The target is a CopG family transcriptional regulator from Bacillales, or possibly one domain of it. Its binding site lies mostly on beta strands and mixes nonpolar, polar and charged side chains. The binder is a 117-residue nanobody, numbered sequentially along its chain rather than by an antibody scheme. All structures and binding effects described here come from structure prediction, not laboratory tests.

Target sequence: MKRITFATPEELIQHCQSEEVSLVVEYRDEVNKQRQVILTGEQLEEAQSYLNFSKSEAYYRKDGLFYEVIAGWK

Starting design: QVQLVESGGGLVQAGGSLRLSCAASGITISDSIMAWYRQDPGKQRALVARIFGPDRTTYDDSVKGRFTISRDNAKNTVHLQMNSLKPEDTAVYYCNALSFEPQEGYWGQGTQVTVSS

Predicted complex (target, then binder):
């Protein structure tokens, strides 16, 4: 799995929108339950809200490769 | 047409084991996020285990160390090995697939697991 780092949430959103990829975010909610959300198109504007949860991890797939997203602003 | 067919559920005594299988057709499981969910009566489905990418796995805390998700890419099949079963593991278990191109989710019809004390 490749890693890709974004310095700001806006860079992440613009990258995923321009590449036409869905962002999968795994996180633990406020009651410590494991959750998943899949953000596509306009939903990508919400990515920061999900990445603010503790132990969040985000991924996308492009051209047969999986990319782990590193939120450089955290 | 995407199909997910679960098998391997049943009745087992506490402390026992079961192995669930999910045979997929119409998608390639190595290109997808594959998961097992459970559903209790009157509740929403909850994640049990997930596998994707180069064998990256995620487990609900209640099953860590007891359950193992795996896949057989040659048979296009996902498994859930369920060991040290407890009565609270009783539920309907669903296979789930998320494809990326197109982005769509698919569900199997579920398989009942019943663990007696």
């Amino acid at each position: 799995m490749k890693r890709i780092t974004f310095a700001t949430p806006e860079e992440l959103i613009q990258h995923c929108q321009s590449e036409e990829v869905s962002l999968v975010v795994e996180y633990r909610d406020e009651v410590n339950k494991q959750r998943q959300v899949i953000l596509t198109g306009e939903q990508l504007e919400e990515a920061q809200s999900y990445l603010n949860f503790s132990k969040s991890e985000a991924y996308y797939r492009k051209d047969g490769l999986f990319y782990e997203v590193i939120a450089g602003w955290k | 047409q995407v199909q997910l067919v679960e098998s391997g559920g049943g009745l087992v005594q506490a402390g026992g084991s079961l192995r669930l299988s999910c045979a997929a057709s119409g998608i390639t499981i190595s290109d997808s996020i594959m998961a097992w969910y459970r559903q209790d009566p009157g509740k929403q489905r909850a994640l049990v285990a997930r596998i994707f990418g180069p064998d990256r796995t995620t487990y609900d805390d209640s099953v860590k160390g007891r359950f193992t998700i795996s896949r057989d890419n040659a048979k296009n099949t996902v498994h859930l090995q369920m060991n040290s079963l407890k009565p609270e593991d009783t539920a309907v278990y669903y296979c789930n697939a998320l494809s990326f191109e197109p982005q769509e989710g698919y569900w199997g019809q579920g398989t009942q697991v019943t663990v007696s004390s």

At the start, the binder's CDR1 loop forms a salt bridge from Asp31 to target Arg61. Its CDR2 loop reaches target Met1, Glu26, Glu57, Tyr59 and Phe66, while CDR3 meets target Ser22, Val24, Ile38 and Thr40. Each variant is made from, and compared with, the working design, meaning the best so far. All mutations are in the binder.

Does the variant combining glycine 53 to leucine, arginine 56 to tyrosine and threonine 58 to isoleucine bind more tightly or more loosely than the working design?

Prediction: More loosely. Before these CDR2 mutations, Gly53 grazes target Phe66, Arg56 forms a salt bridge with target Glu57 and a hydrogen bond to target Tyr59, and Thr58 hydrogen-bonds to target Glu26. The variant has no reliable pose, and no single mutation can be blamed.

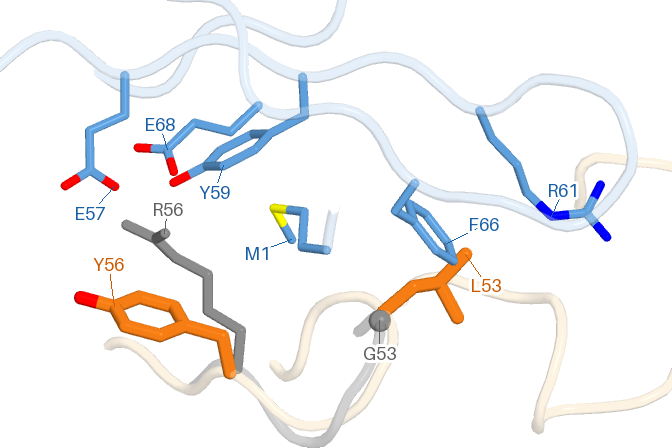
Arginine 56 to tyrosine and glycine 53 to leucine, overlaid on the earlier pose near target Glu57, Tyr59 and Phe66, with old side chains gray, new ones orange and target residues blue. Throughout, dashed lines are the polar contacts of just the one model drawn; the text follows the consensus of the predictions, so the two can differ.

Does leucine 98 to lysine make the binder less effective?

Prediction: No, about equally effective. In CDR3, Leu98 rests against target Ile38. A charged lysine seems an awkward partner for that nonpolar group, but its placement is uncertain, so contacts cannot explain the tie. Leucine stays.

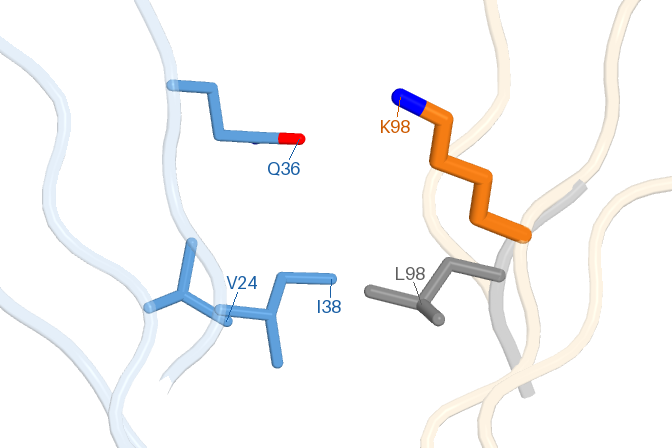
Leucine 98 to lysine, with target Val24, Gln36 and Ile38.

True or false: phenylalanine 100 to tyrosine would boost affinity.

Prediction: False; affinity goes down. Phe100 of CDR3 nestles against target Val24, Arg61 and Phe66. The variant cannot be placed with confidence, but the added hydroxyl may lack room or a hydrogen-bond partner there.

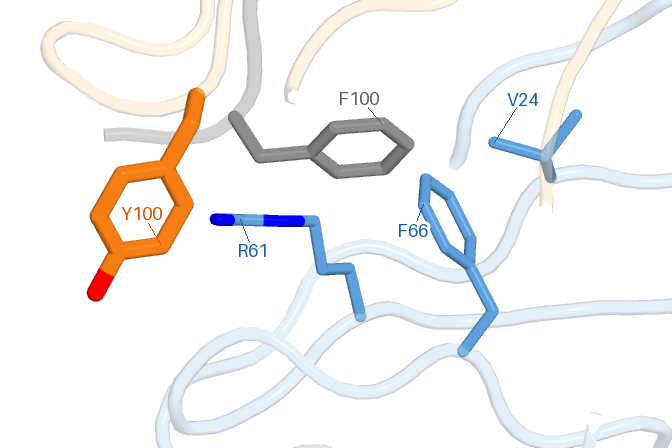
Phenylalanine 100 to tyrosine, overlaid on the earlier pose beside target Val24, Arg61 and Phe66.

Does arginine 56 to phenylalanine tighten or loosen binding?

Prediction: It loosens binding. Phenylalanine can supply neither the salt bridge to target Glu57 nor the hydrogen bond to target Tyr59. That loss may matter while the rest of CDR2 is unchanged, though no dependable pose emerges to confirm it.

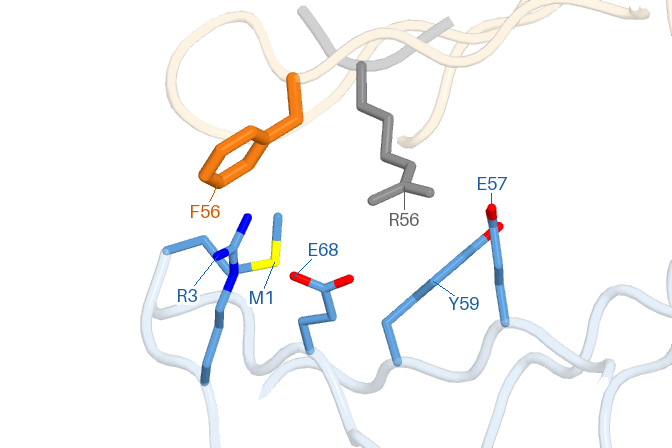
Arginine 56 to phenylalanine, with target Glu57, Tyr59 and Glu68.

Is the binder less effective with serine 30 to methionine?

Prediction: No, it performs about as well. Ser30 in CDR1 only brushes target Phe66, so there is probably little to lose. Methionine's position is unresolved, and the mutation is not kept.

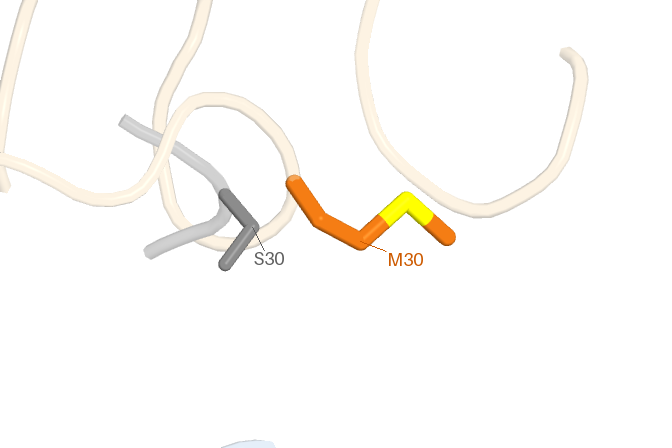
Serine 30 to methionine, with no target residue close enough to draw.

True or false: glutamine 103 to alanine would raise affinity.

Prediction: True, affinity goes up. Gln103 in CDR3 hydrogen-bonds to target Ser22 and Thr40 and leans on target Ile38, whereas alanine only skims all three. The lost contacts do not explain the gain; perhaps those bonds fail to repay the cost of immobilizing a flexible side chain and stripping its water. Ala103 enters the working design.

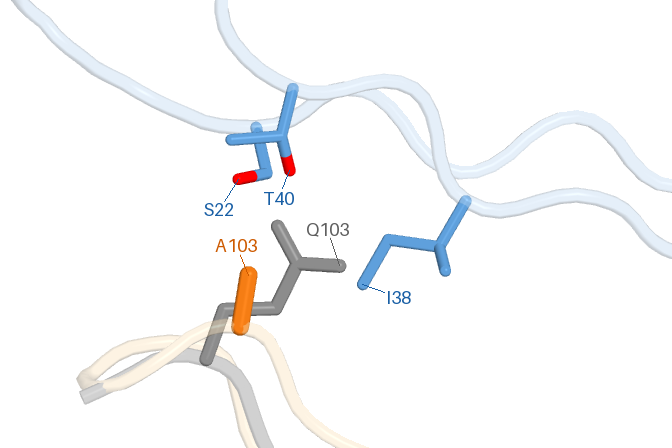
Glutamine 103 to alanine, with target Ser22, Ile38 and Thr40.

With phenylalanine 52 to arginine, tyrosine 59 to phenylalanine and glutamate 101 to lysine, is binding tighter or looser?

Prediction: Looser. Phe52 in CDR2 lies against target Met1, Tyr59 and Phe66. The binder's own Tyr59 has no lasting contact, and its Glu101 grazes target Arg61. A charge on the nonpolar patch or a lysine near that arginine could each hurt, but the pose is uncertain and the effects are inseparable.

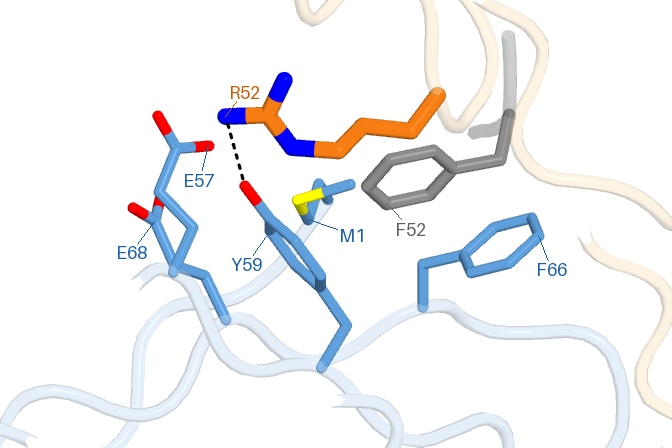
Phenylalanine 52 to arginine, with target Met1, Tyr59 and Phe66.

Does glycine 53 to leucine, on its own, make the binder less effective?

Prediction: Yes, far less effective. Gly53 sits at the fringe of target Met1 and Phe66, and with leucine no convincing complex forms. Glycine takes little space and allows unusual backbone angles, and CDR2 may need either property here.

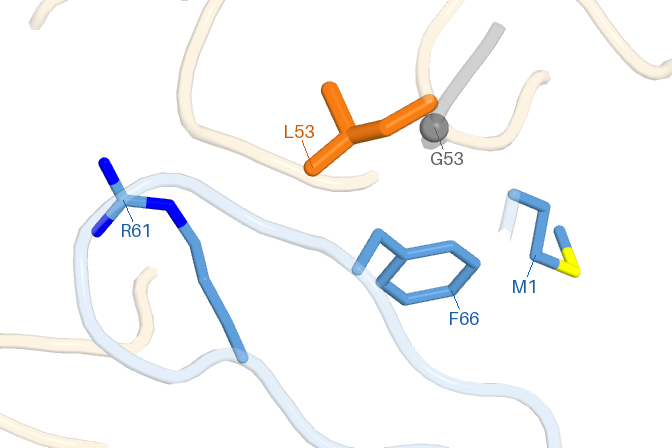
Glycine 53 to leucine, with target Met1, Arg61 and Phe66.

True or false: serine 99 to arginine would improve affinity.

Prediction: False; affinity stays about level. Neither side chain at this CDR3 position keeps hold of the target. Elsewhere, the binder's framework Gln44 gains a hydrogen bond to target Arg35, without evident benefit. Serine remains.

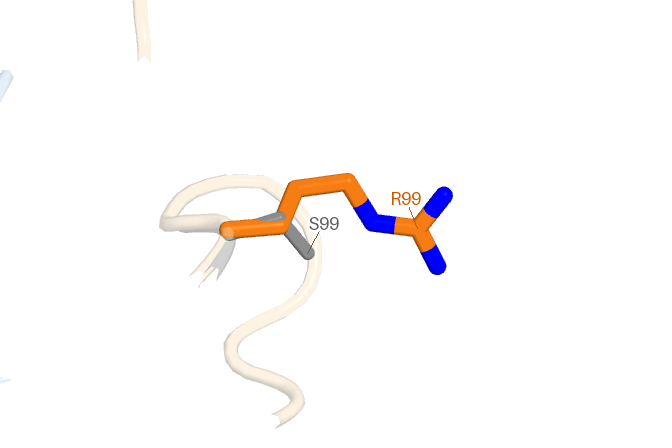
Serine 99 to arginine, with no target residue within drawing range.

Does the phenylalanine 100 to isoleucine variant bind more tightly or more loosely?

Prediction: More loosely. Phe100 now contacts target Val24, Tyr60, Arg61 and Phe66, while the variant finds no settled pose. Since tyrosine also loses, the site seems to prefer a flat ring without a polar tip, and being nonpolar is not enough.

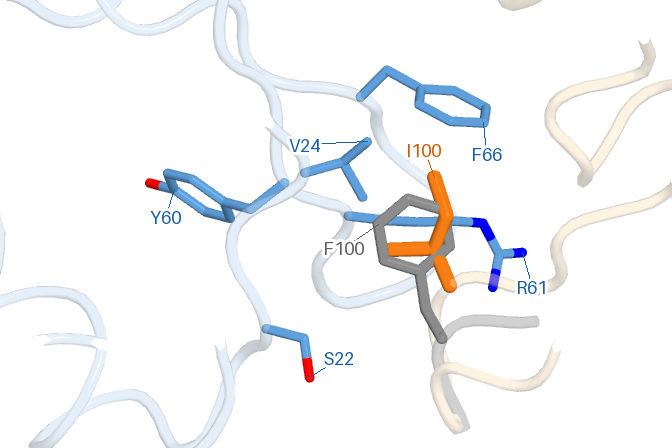
Phenylalanine 100 to isoleucine, with target Val24, Tyr60, Arg61 and Phe66.

Do arginine 56 to serine, asparagine 96 to serine and alanine 103 to tyrosine together make the binder less effective?

Prediction: Yes, less effective. Arg56 pairs with target Glu57 and Glu68, Asn96 at the base of CDR3 brushes target Gln36, and Ala103 skims target Ser22, Ile38 and Thr40. Lost salt bridges or renewed bulk at 103 could be responsible, but the variant's pose is unreliable and neither cause is isolated.

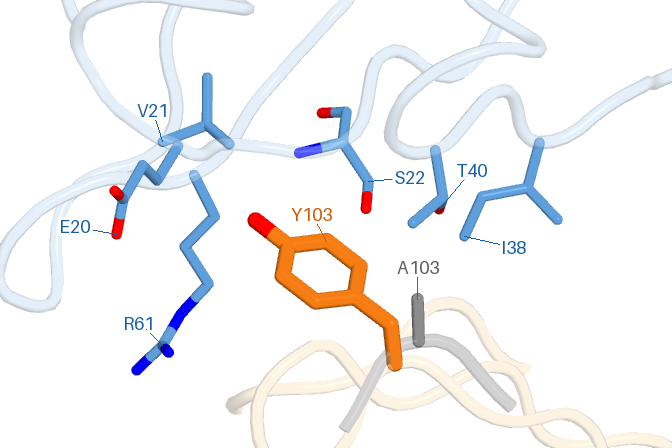
Alanine 103 to tyrosine, overlaid on the earlier pose near target Ser22, Ile38 and Thr40.

True or false: combining arginine 50 to proline, phenylalanine 52 to threonine and arginine 56 to phenylalanine would boost affinity.

Prediction: False; affinity holds roughly steady. In CDR2, Pro50 still touches target Glu26 but loses the salt bridge. Thr52 hydrogen-bonds to that glutamate while giving up target Met1 and Phe66, and Phe56 rests on target Tyr59 without arginine's polar bonds. The binder's Leu47 and Thr58 gain contacts with target Arg35 and Gln34, respectively. These gains may offset the losses, suggesting that the cost of Phe56 depends on its neighbors. The variant is set aside.

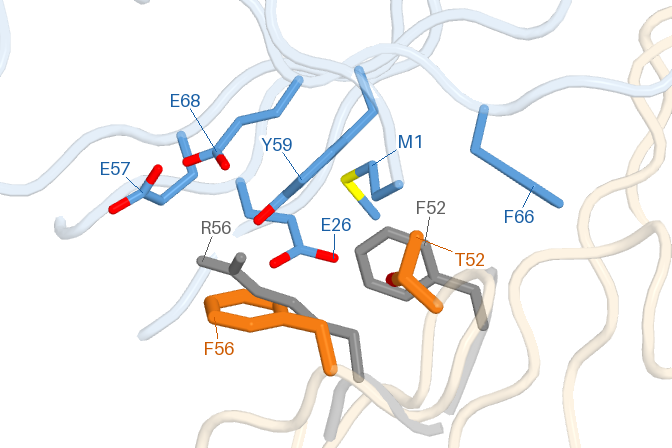
Arginine 56 to phenylalanine and phenylalanine 52 to threonine, with target Glu26, Tyr59 and Phe66.

Does threonine 58 to valine make binding tighter or looser?

Prediction: Neither; it binds about as well. Thr58 by now only grazes target Glu26, and the similarly shaped valine makes no persistent contact. The hydroxyl appears to add little, and the working design is unchanged.

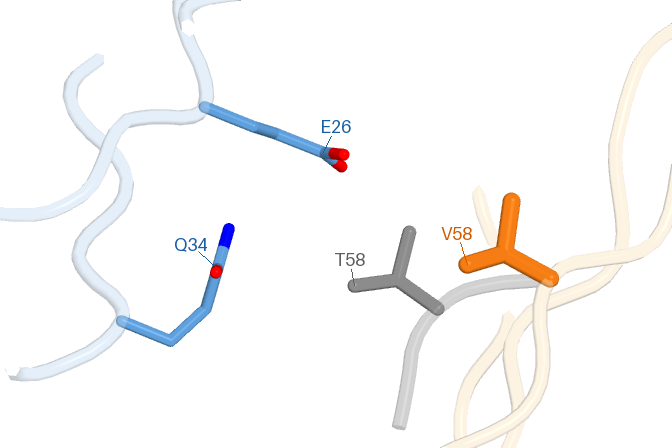
Threonine 58 to valine, with target Glu26 and Gln34.

Does leucine 98 to isoleucine leave the binder less effective?

Prediction: No, far more effective. Leu98 currently lies against target Gln36; isoleucine keeps that contact and adds Val24. Branching closer to the backbone may fit this strand surface better. Elsewhere, binder Gln44 hydrogen-bonds to target Arg35 and binder Glu101 meets target Arg61, although binder Arg56 nears the like-charged target Arg3. Ile98 is carried forward.

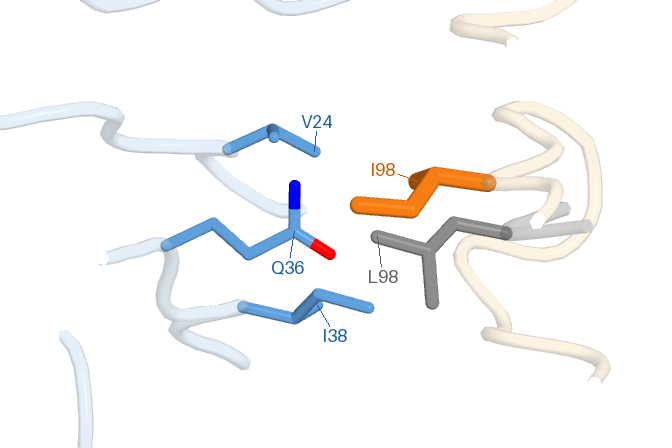
Leucine 98 to isoleucine, with target Val24, Gln36 and Ile38.

True or false: asparagine 96 to threonine would increase affinity.

Prediction: False; affinity falls. Asn96 makes glancing contact with target Gln36, and threonine loses it. Shorter reach may be the reason, though so faint a contact is a thin explanation.

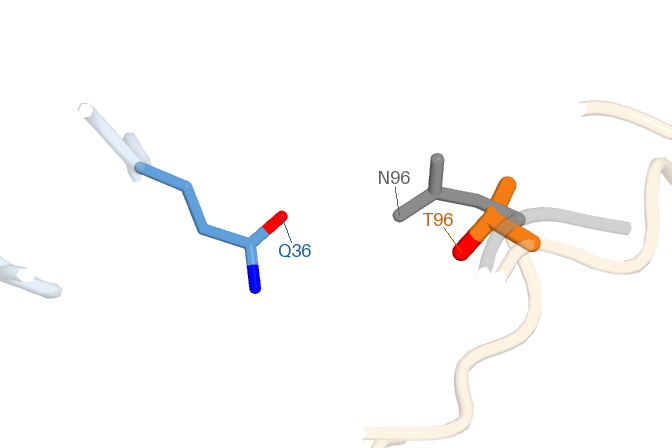
Asparagine 96 to threonine, with target Gln36.

Is binding tighter or looser with phenylalanine 52 to valine, arginine 56 to asparagine and threonine 58 to methionine?

Prediction: Tighter. Val52 preserves the contacts with target Met1, Tyr59 and Phe66. Asn56 keeps the hydrogen bond to target Tyr59, dropping both a salt bridge with target Glu68 and the like-charge approach to target Arg3. Met58 reaches target Gln34, where threonine had no stable contact. Binder Ile33 also gains target Val24, while binder Phe100 and Glu101 lose target Tyr59 and Arg61, respectively. Less repulsion and added packing may both help, but the credit is shared, and all three mutations join the working design.

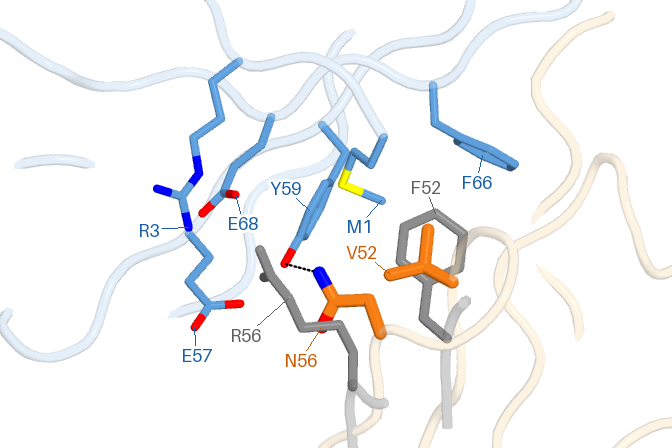
Phenylalanine 52 to valine and arginine 56 to asparagine, with target Met1, Arg3, Tyr59 and Phe66.

Does asparagine 96 to tyrosine make the binder less effective?

Prediction: No, more effective. Asn96 brushes only target Gln36, while tyrosine lightly touches Ile38 as well. Together with the threonine result, this suggests that reach helps, although such light contacts may not explain the whole gain. Tyr96 is kept.

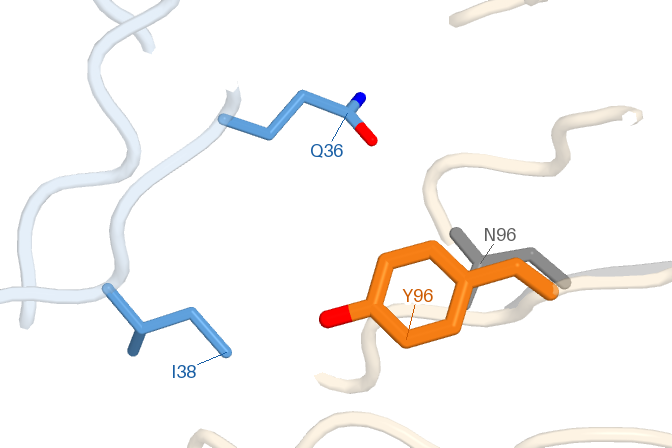
Asparagine 96 to tyrosine, with target Gln36 and Ile38.

This variant is the best overall, carrying Val52, Asn56, Met58, Tyr96, Ile98 and Ala103. It has a confidently modelled interface and is predicted to bind far better than the starting design.

Final design: QVQLVESGGGLVQAGGSLRLSCAASGITISDSIMAWYRQDPGKQRALVARIVGPDNTMYDDSVKGRFTISRDNAKNTVHLQMNSLKPEDTAVYYCYAISFEPAEGYWGQGTQVTVSS

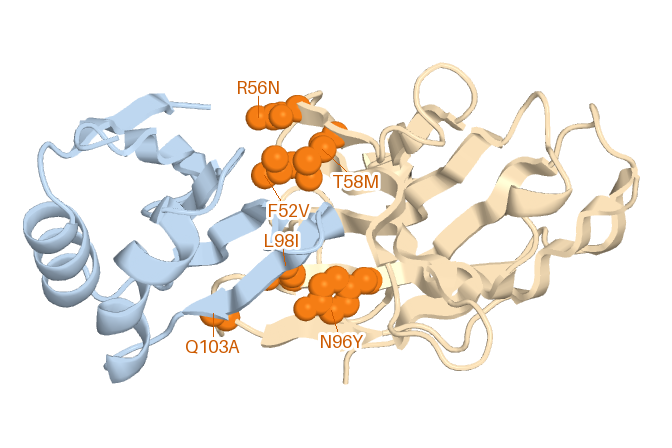
The whole final complex, with the target pale blue, the binder pale orange and side chains that differ from the start as orange spheres.

For this target, the predictions favor close nonpolar packing from CDR3: phenylalanine at binder position 100 against target Val24, Tyr60, Arg61 and Phe66, and isoleucine at 98 against target Val24, Gln36 and Ile38. Beside these, they favor a long aromatic side chain at 96 and a small one at 103.

In CDR2, they favor glycine at 53 and, as a set, a compact nonpolar residue at 52, a neutral hydrogen-bonding partner for target Tyr59 at 56, and methionine at 58 against target Gln34. Around this core, the final model has salt bridges from binder Asp31 to target Arg61 and from binder Arg50 to target Glu26 and Glu57, plus framework hydrogen bonds from Tyr37 and Gln44 to target Gln36 and Arg35, though none is tested alone.

The predictions argue against leucine at 53, tyrosine or isoleucine at 100, threonine at 96, and phenylalanine at 56 as a lone mutation. They show no benefit from the larger side chains tried at 30 and 99, and overall they appear to favor a good fit over simply having more polar bonds.